# Mutating a minibinder against a Pteridaceae ACT domain-containing protein

The target is an ACT domain-containing protein from Pteridaceae.

Target sequence: MGNGRRSNPYTLHNELNVLSAEVSAHIYNGTDACITLSVPKKRGIWPAIMQTLHSYNIEVVNATLTSNNKTDFHCIHCKLEEESGLDRDDLESLFDDICIRELSIKPCRVQ

Starting minibinder: SRKRTLLNAFRNMSIDSADLLEEVFEAAYKLMQQETAKASGAERKENKALMKEKKALYKEKMAQL

The predicted pose of the binder on its target:
Amino acid sequence: MGNGRRSNPYTLHNELNVLSAEVSAHIYNGTDACITLSVPKKRGIWPAIMQTLHSYNIEVVNATLTSNNKTDFHCIHCKLEEESGLDRDDLESLFDDICIRELSIKPCRVQ
Amino acid sequence: SRKRTLLNAFRNMSIDSADLLEEVFEAAYKLMQQETAKASGAERKENKALMKEKKALYKEKMAQL
């Protein structure tokens, strides 16, 4: 495993794993959306989330935010304007952009 | 309207981290402050009342952590 190296392949590998994020969105009933976001413990993602949702007139109805020692999990239930035209890909792109901008991480999709 | 919706959303949130709770509260409060600065008359009074309610909810949620 890296026993002949006391220092850093092991630590560097762990640092790369810490930089992952996952984003998914699902739309129900035309105007309900559930957005799931798993990100490293971070510094100030919610100001960006609220600003983005506000600018698109997306209303937060409910959210569950849980945290462990490495990861913040956000499950956000939203209402979309009936005539916004926003779809699943749009919502995922909005949150991808937040993660890229705020965390420097390109998210993957939850499968 | 929209400001009451933000208060209701915060009331309905389940957050198990003090750091996240503070961050969510501060983000929402800042948005409401910005909206209040643009508002006048009855809307401004309503916004200030909603901001007080949100701060009280924040204190309640923080105490439960």

All structures and binding outcomes described here are computational predictions, not measurements.

## Mutant 1: I15T and E23I

With I15T and E23I, the binder is predicted to bind far worse than the starting design, which remains the baseline. In the baseline, binder I15 rests against target L65, while E23, on the binder's second helix, hydrogen bonds to the target backbone at G44, I45 and W46. Threonine offers less nonpolar surface, and an isoleucine side chain cannot make those bonds. The mutant cannot be placed reliably on the target, and either change could be responsible.

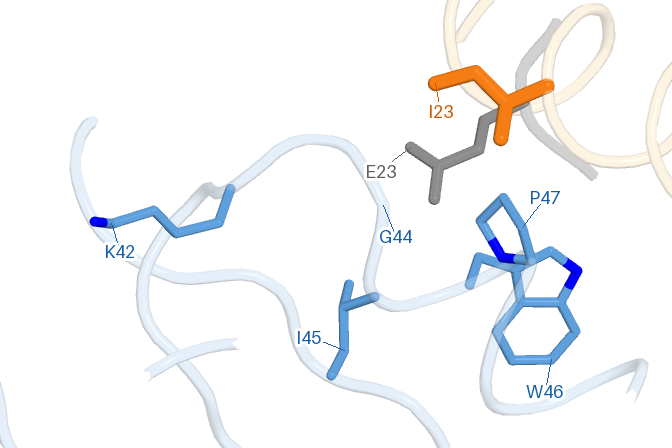
E23I near target G44, I45, W46 and P47, with the old side chain in gray, the new one in orange and target residues in blue. Throughout, dashed lines are the polar contacts of just the one model drawn; only those that persist from model to model count as bonds in the text.

## Mutant 2: L20N and E35L

Predicted binding is much weaker with L20N and E35L. Binder L20 lies against target L65 and D72, and E35, farther along the same helix, hydrogen bonds to target H54. The pair makes a nonpolar contact polar and removes a hydrogen-bonding group. Both are plausible costs, but no dependable model of the complex emerges, and their effects cannot be separated.

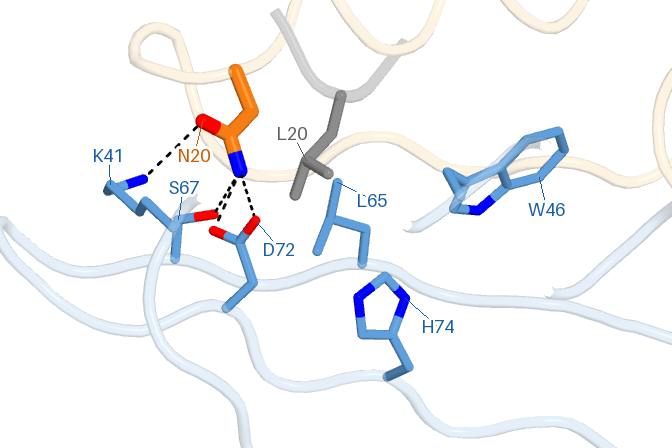
L20N beside target W46, L65, S67, D72 and H74.

## Mutant 3: A28V and L31R

Together, A28V and L31R are expected to hurt binding. Both original side chains project from the binder's second helix onto target M50. V28 only grazes that methionine, and R31 leaves it, hydrogen bonding to target Q51 and H54 instead. Binder E23 also loses its bond to the backbone of target I45. The new polar contacts apparently fail to make up for these losses.

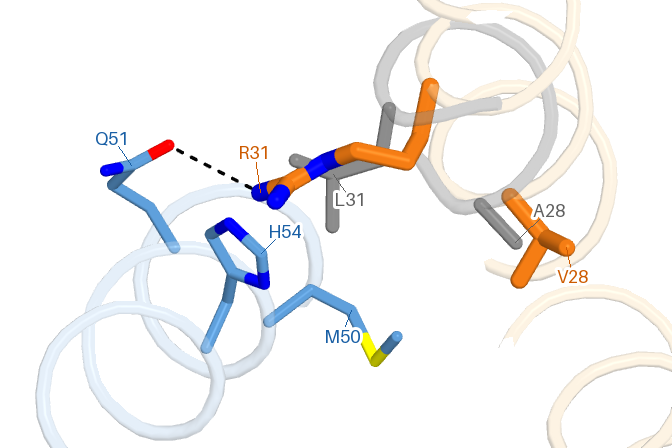
L31R and A28V with target M50, Q51 and H54.

## Mutant 4: M13F

M13F leaves predicted binding about the same and is not kept. On the binder's strand, methionine touches target A63, and phenylalanine extends that contact to target W46 and V60. The site seems to have room for an aromatic ring, though touching more residues brings no evident gain.

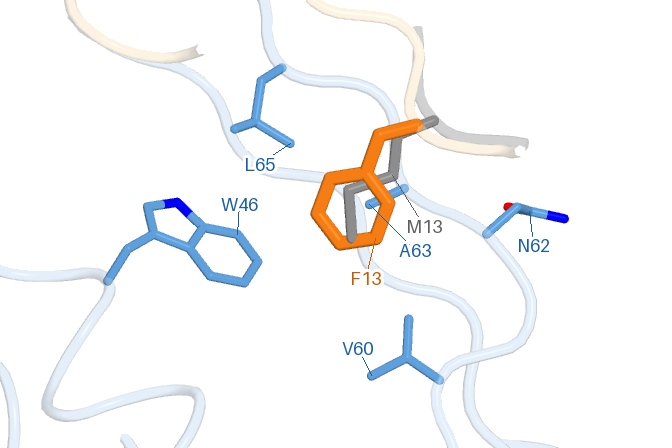
M13F among target W46, V60, A63 and L65.

## Mutant 5: L20Y and E35Y

The mutant carrying L20Y and E35Y is predicted to bind far worse, and its position on the target is uncertain. Bulky rings replace the leucine beside target L65 and the glutamate that bonds to target H54. As in mutant 2, losing either original side chain may be the problem, since neither position changes alone.

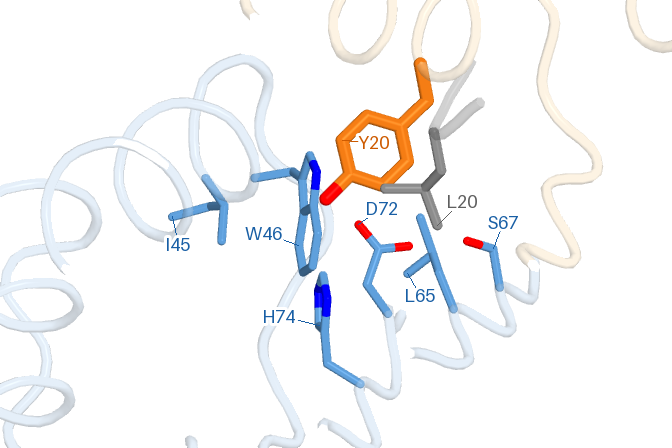
L20Y near target W46, L65, S67, D72 and H74.

## Mutant 6: A9D

A9D makes little difference to predicted binding, so the starting design stays the baseline. Like alanine, the aspartate on the binder's first helix sits against target V60, and its carboxylate gains no hydrogen bond to the target. Elsewhere, binder L20 slips away from target L65 without an obvious penalty.

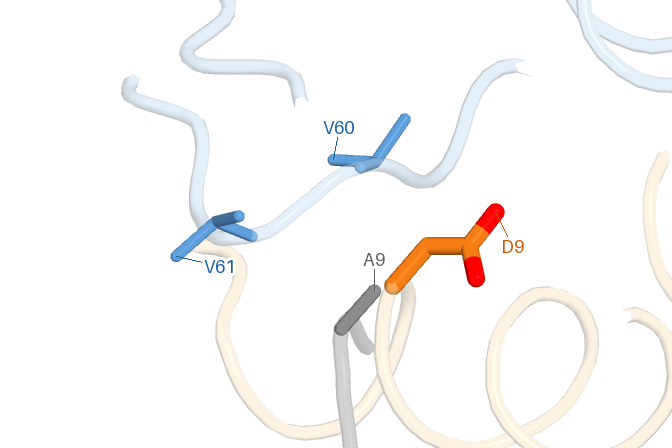
A9D next to target V60 and V61.

## Mutant 7: A27S

A27S is expected to help, and this mutant becomes the baseline. Alanine on the binder's second helix touches target P47 and M50, whereas serine keeps only P47. Binder M13 gains contact with target L65, but A28 leaves target M50 and E23 loses its bonds to the backbone of target I45 and W46. Serine adds a hydroxyl with little bulk and may shift how the helix sits, but the contacts do not explain the improvement.

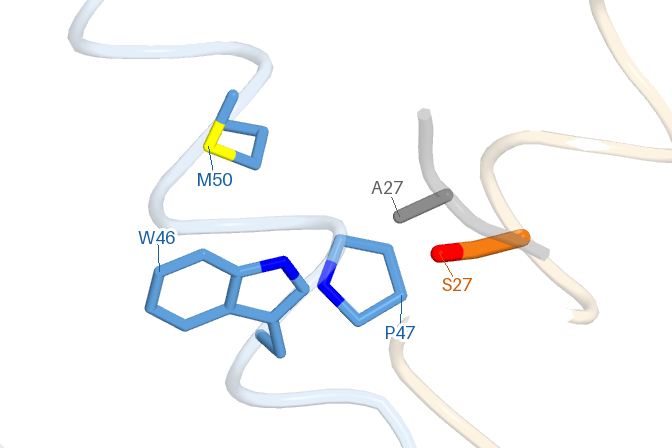
A27S facing target W46, P47 and M50.

## Mutant 8: D16L

On the new baseline, D16L weakens predicted binding. Binder D16, in the loop just after the strand, makes a backbone-to-backbone hydrogen bond with target L65, touches T66 and bonds to the backbone of S67. Leucine preserves the first two interactions but has no polar side chain for the third. The missing bond to S67 is the likely cost.

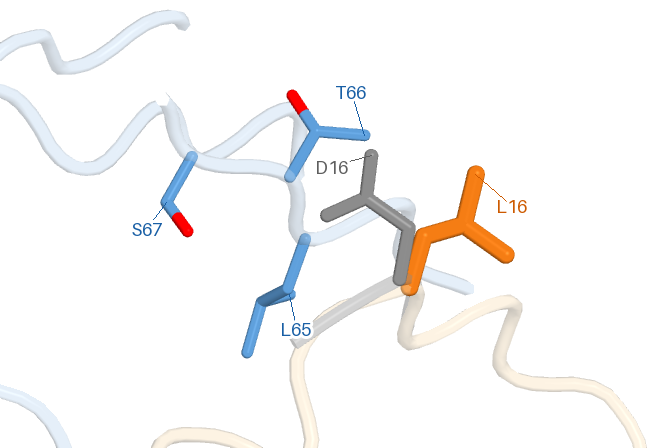
D16L alongside target L65, T66 and S67.

## Mutant 9: R2K and A9D

Combining R2K with A9D is expected to hurt greatly. Near the binder's N-terminus, R2 only brushes target H54, and lysine has no lasting contact with the target. D9 gives up alanine's contact with target V60, and binder T5 leaves target E59, while N12 comes to touch target N62. The start of the binder appears to lose its seating, though this pair cannot show which mutation causes that.

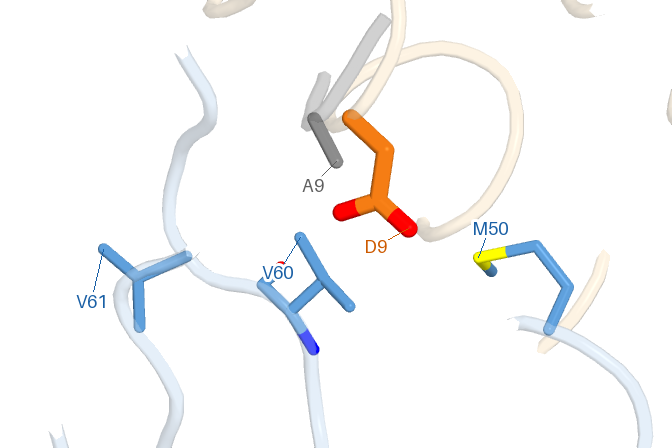
A9D near target M50, V60 and V61.

## Mutant 10: A9D and D16S

A9D with D16S gives much weaker predicted binding. D9 stays against target V60 here. S16 keeps the backbone bond to target L65 and the contact with T66 but, like leucine, misses S67, perhaps because it is too short. New contacts from binder N12 and L20 to target N62 and T66, respectively, do not compensate. The lost bond may contribute, but so may D9.

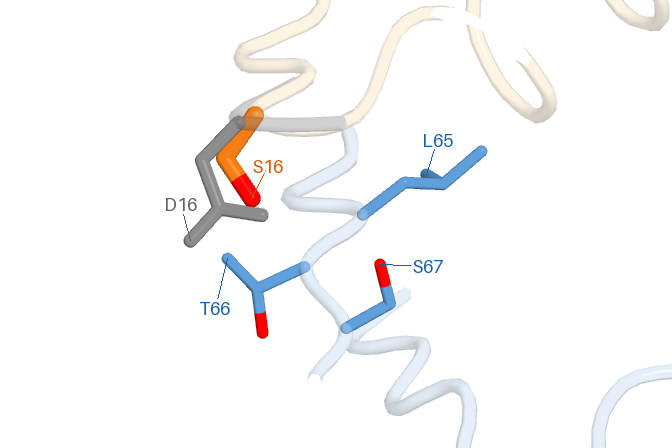
D16S beside target L65, T66 and S67.

## Mutant 11: A9D

When A9D alone is added to the A27S baseline, the binder is predicted to bind far worse. Aspartate fails to hold alanine's contact with target V60, and binder N12 again meets target N62. A charge with no partner beside a nonpolar residue is a plausible cost, and this mutation could account for much of the decline in mutants 9 and 10. Yet it was neutral in the starting design, so its effect depends on the rest of the binder.

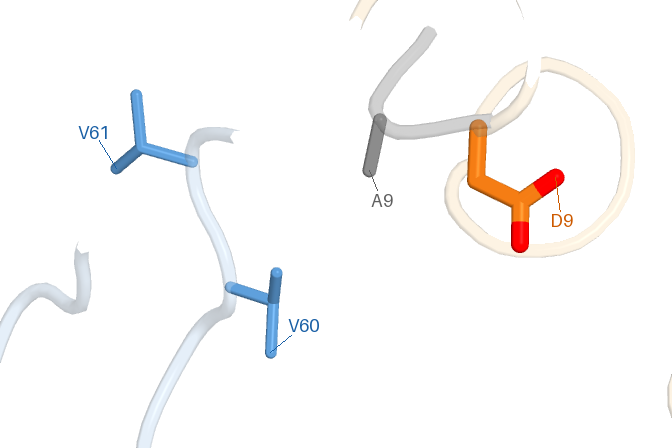
A9D beside target V60 and V61.

## Mutant 12: A9Y

Predicted binding is far weaker with A9Y. Tyrosine retains alanine's contact with target V60 and also reaches target M50. The contacts alone do not explain the decline, although a large ring may crowd the space between the binder's first helix and the target.

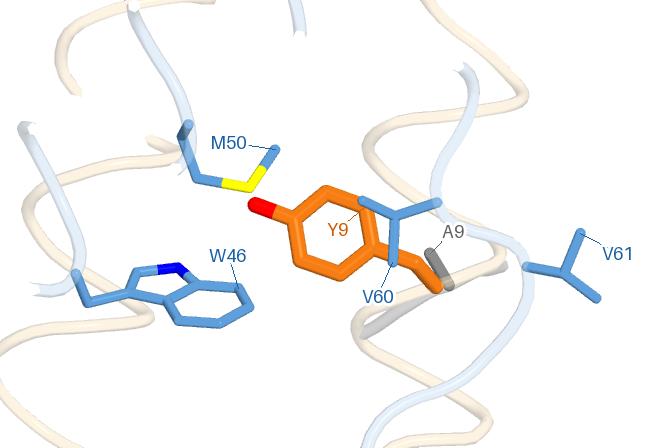
A9Y among target W46, M50, V60 and V61.

## Mutant 13: S17L

S17L is expected to hurt severely and yields no trustworthy binding arrangement. The original serine makes only a glancing contact with target S67, so lost contact is an unlikely explanation. A small polar residue may instead suit the loop that leads from the binder's strand into its second helix.

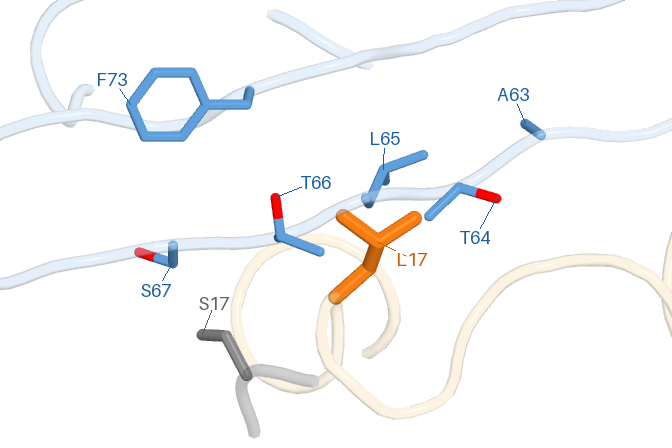
S17L, with the mutant laid onto the earlier design's pose, near target T64, L65, T66, S67 and F73.

## Mutant 14: S14T

With S14T, predicted binding is essentially unchanged, and the baseline stands. Both serine and threonine make backbone hydrogen bonds with target A63 and L65 and touch target T64. Such strand pairing uses main-chain atoms, which probably explains why an extra methyl group matters so little.

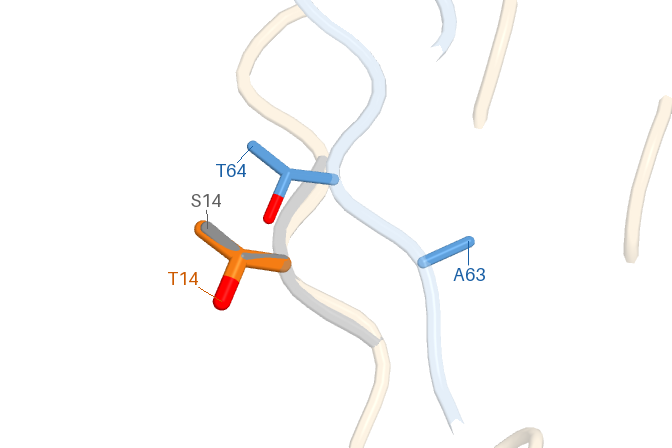
S14T against target A63 and T64.

## Mutant 15: A9D and K54I

With A9D and K54I, the binder is predicted to bind better, and both mutations join A27S in the baseline. D9 keeps alanine's contact with target V60 and adds a hydrogen bond to its backbone. Binder R4 now bonds to target H54 and the backbone of I58, and touches N57. In exchange, binder T5, M13 and S14 lose contacts with target E59, L65 and T64, respectively.

Position 54, on the binder's third helix, has no persistent contact with the target as either lysine or isoleucine. Even so, K54I is all that separates this mutant from mutant 11. It presumably acts indirectly, perhaps through the binder's own fold, and its effect without D9 is untested.

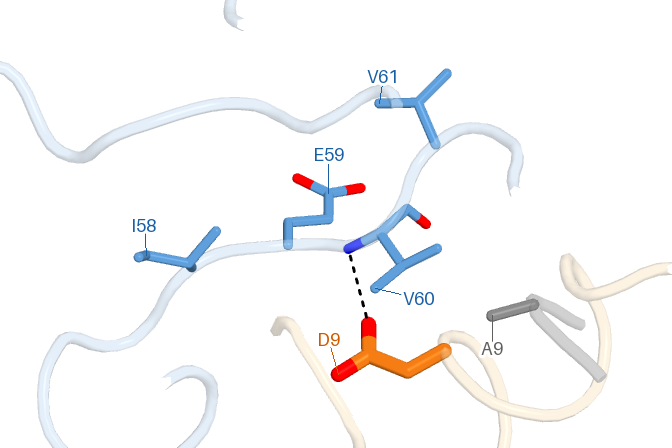
A9D alongside target I58, E59, V60 and V61.

## Mutant 16: D9M

D9M makes predicted binding much weaker than in the new baseline. Methionine touches target M50 and V60 but cannot make aspartate's bond to the V60 backbone. Binder R4 loses its new links to target H54, N57 and I58, while M13 and S14 regain their earlier contacts. This suggests that D9 helps hold the N-terminal segment where R4 can engage.

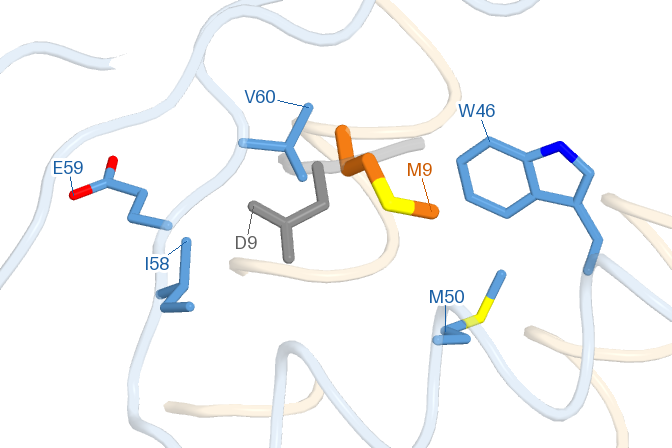
D9M among target W46, M50, I58, E59 and V60.

## Mutant 17: D16E

D16E is expected neither to help nor to hurt, and is not carried forward. Glutamate reproduces aspartate's interactions with target L65, T66 and S67, although binder R4 no longer leans on target I58. Set beside leucine and serine, this suggests that a carboxylate able to reach the S67 backbone matters more than its exact length.

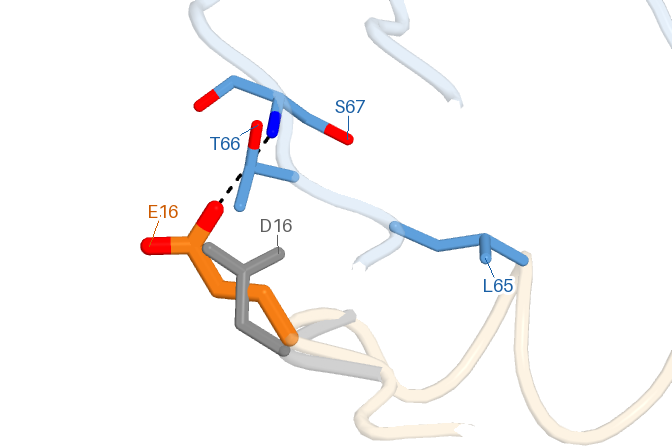
D16E next to target L65, T66 and S67.

## Mutant 18: R4M

The R4M mutant is predicted to bind worse. Arginine lies along target N57, I58 and E59, hydrogen bonding to H54 and the I58 backbone. Methionine is also long and flexible, but it lacks the hydrogen-bond donors of the guanidinium group and does not settle on the target. Binder E35 loses target H54 too, so R4 may support that contact as well.

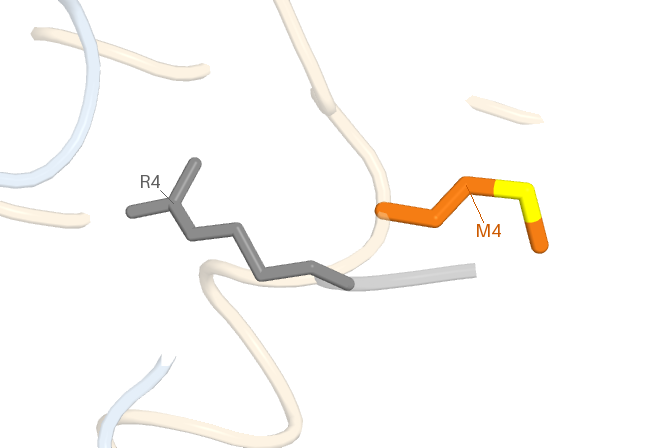
R4M, with the old binder laid onto the new pose and no target residue close enough to be drawn.

## Mutant 19: D9L and D16E

D9L together with D16E is expected to hurt greatly. L9 loses the bond to the target V60 backbone and only skims W46, M50, V60 and A63. E16 gives up T66 and S67, retaining just a faint contact with L65. Binder R4 lets go of target H54, N57 and I58, while R2 moves onto H54 and T5 onto V60. Since D16E alone was neutral, D9L is the likelier cause, though the two may interact.

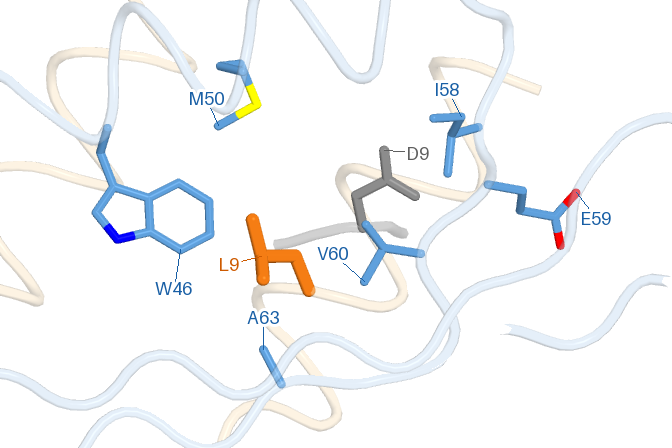
D9L among target W46, M50, I58, E59, V60 and A63.

## The final design

The best design overall is mutant 15, carrying A9D, A27S and K54I. It is predicted to bind far better than the starting design, and its interface is modelled with confidence.

Final sequence: SRKRTLLNDFRNMSIDSADLLEEVFESAYKLMQQETAKASGAERKENKALMKEIKALYKEKMAQL

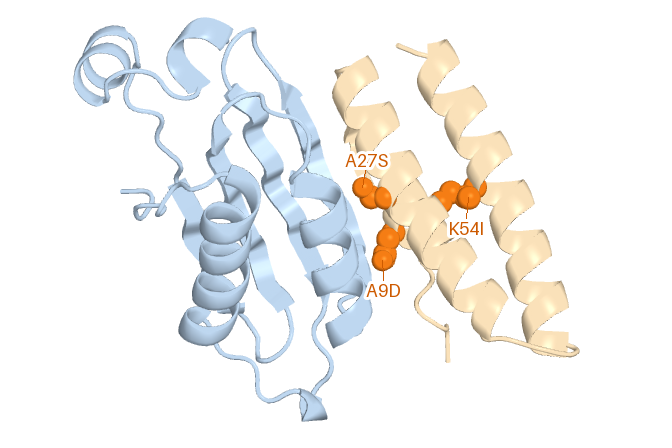
The final complex, with the target in pale blue, the binder in pale orange and the side chains that differ from the start as orange spheres.

## What this target wants from a binder

The predictions favor a short binder strand paired with the target's A63 to L65 segment. Binder N12, S14 and D16 supply the backbone hydrogen bonds, with nonpolar M13 and I15 resting on the target alongside. Phenylalanine is tolerated at 13 and threonine at 14. Position 16 favors aspartate or glutamate, which can bond to the target S67 backbone, and position 17 is better left as serine than made leucine.

Along the binder's second helix, the models favor nonpolar L20, V24, A28 and L31 over target L65, W46 and M50, with a small serine at 27 against P47 and M50. Acidic residues flank this patch: binder E23 bonds to the target backbone from G44 to W46, E22 and E26 form salt bridges with target R43, and E35 bonds to target H54. Of these helix positions, only 27 was changed alone, so the others are less firmly established.

Near the N-terminus, the predictions favor arginine at 4, bonding to target H54 and I58, and aspartate at 9, bonding to the V60 backbone. That aspartate is favorable only in the company of binder I54, which lies away from the interface. The predictions argue against bulky, largely nonpolar residues at 9, and against trading the hydrogen bonds at 4, 9 or 16 for nonpolar surface, even when the replacement touches more of the target.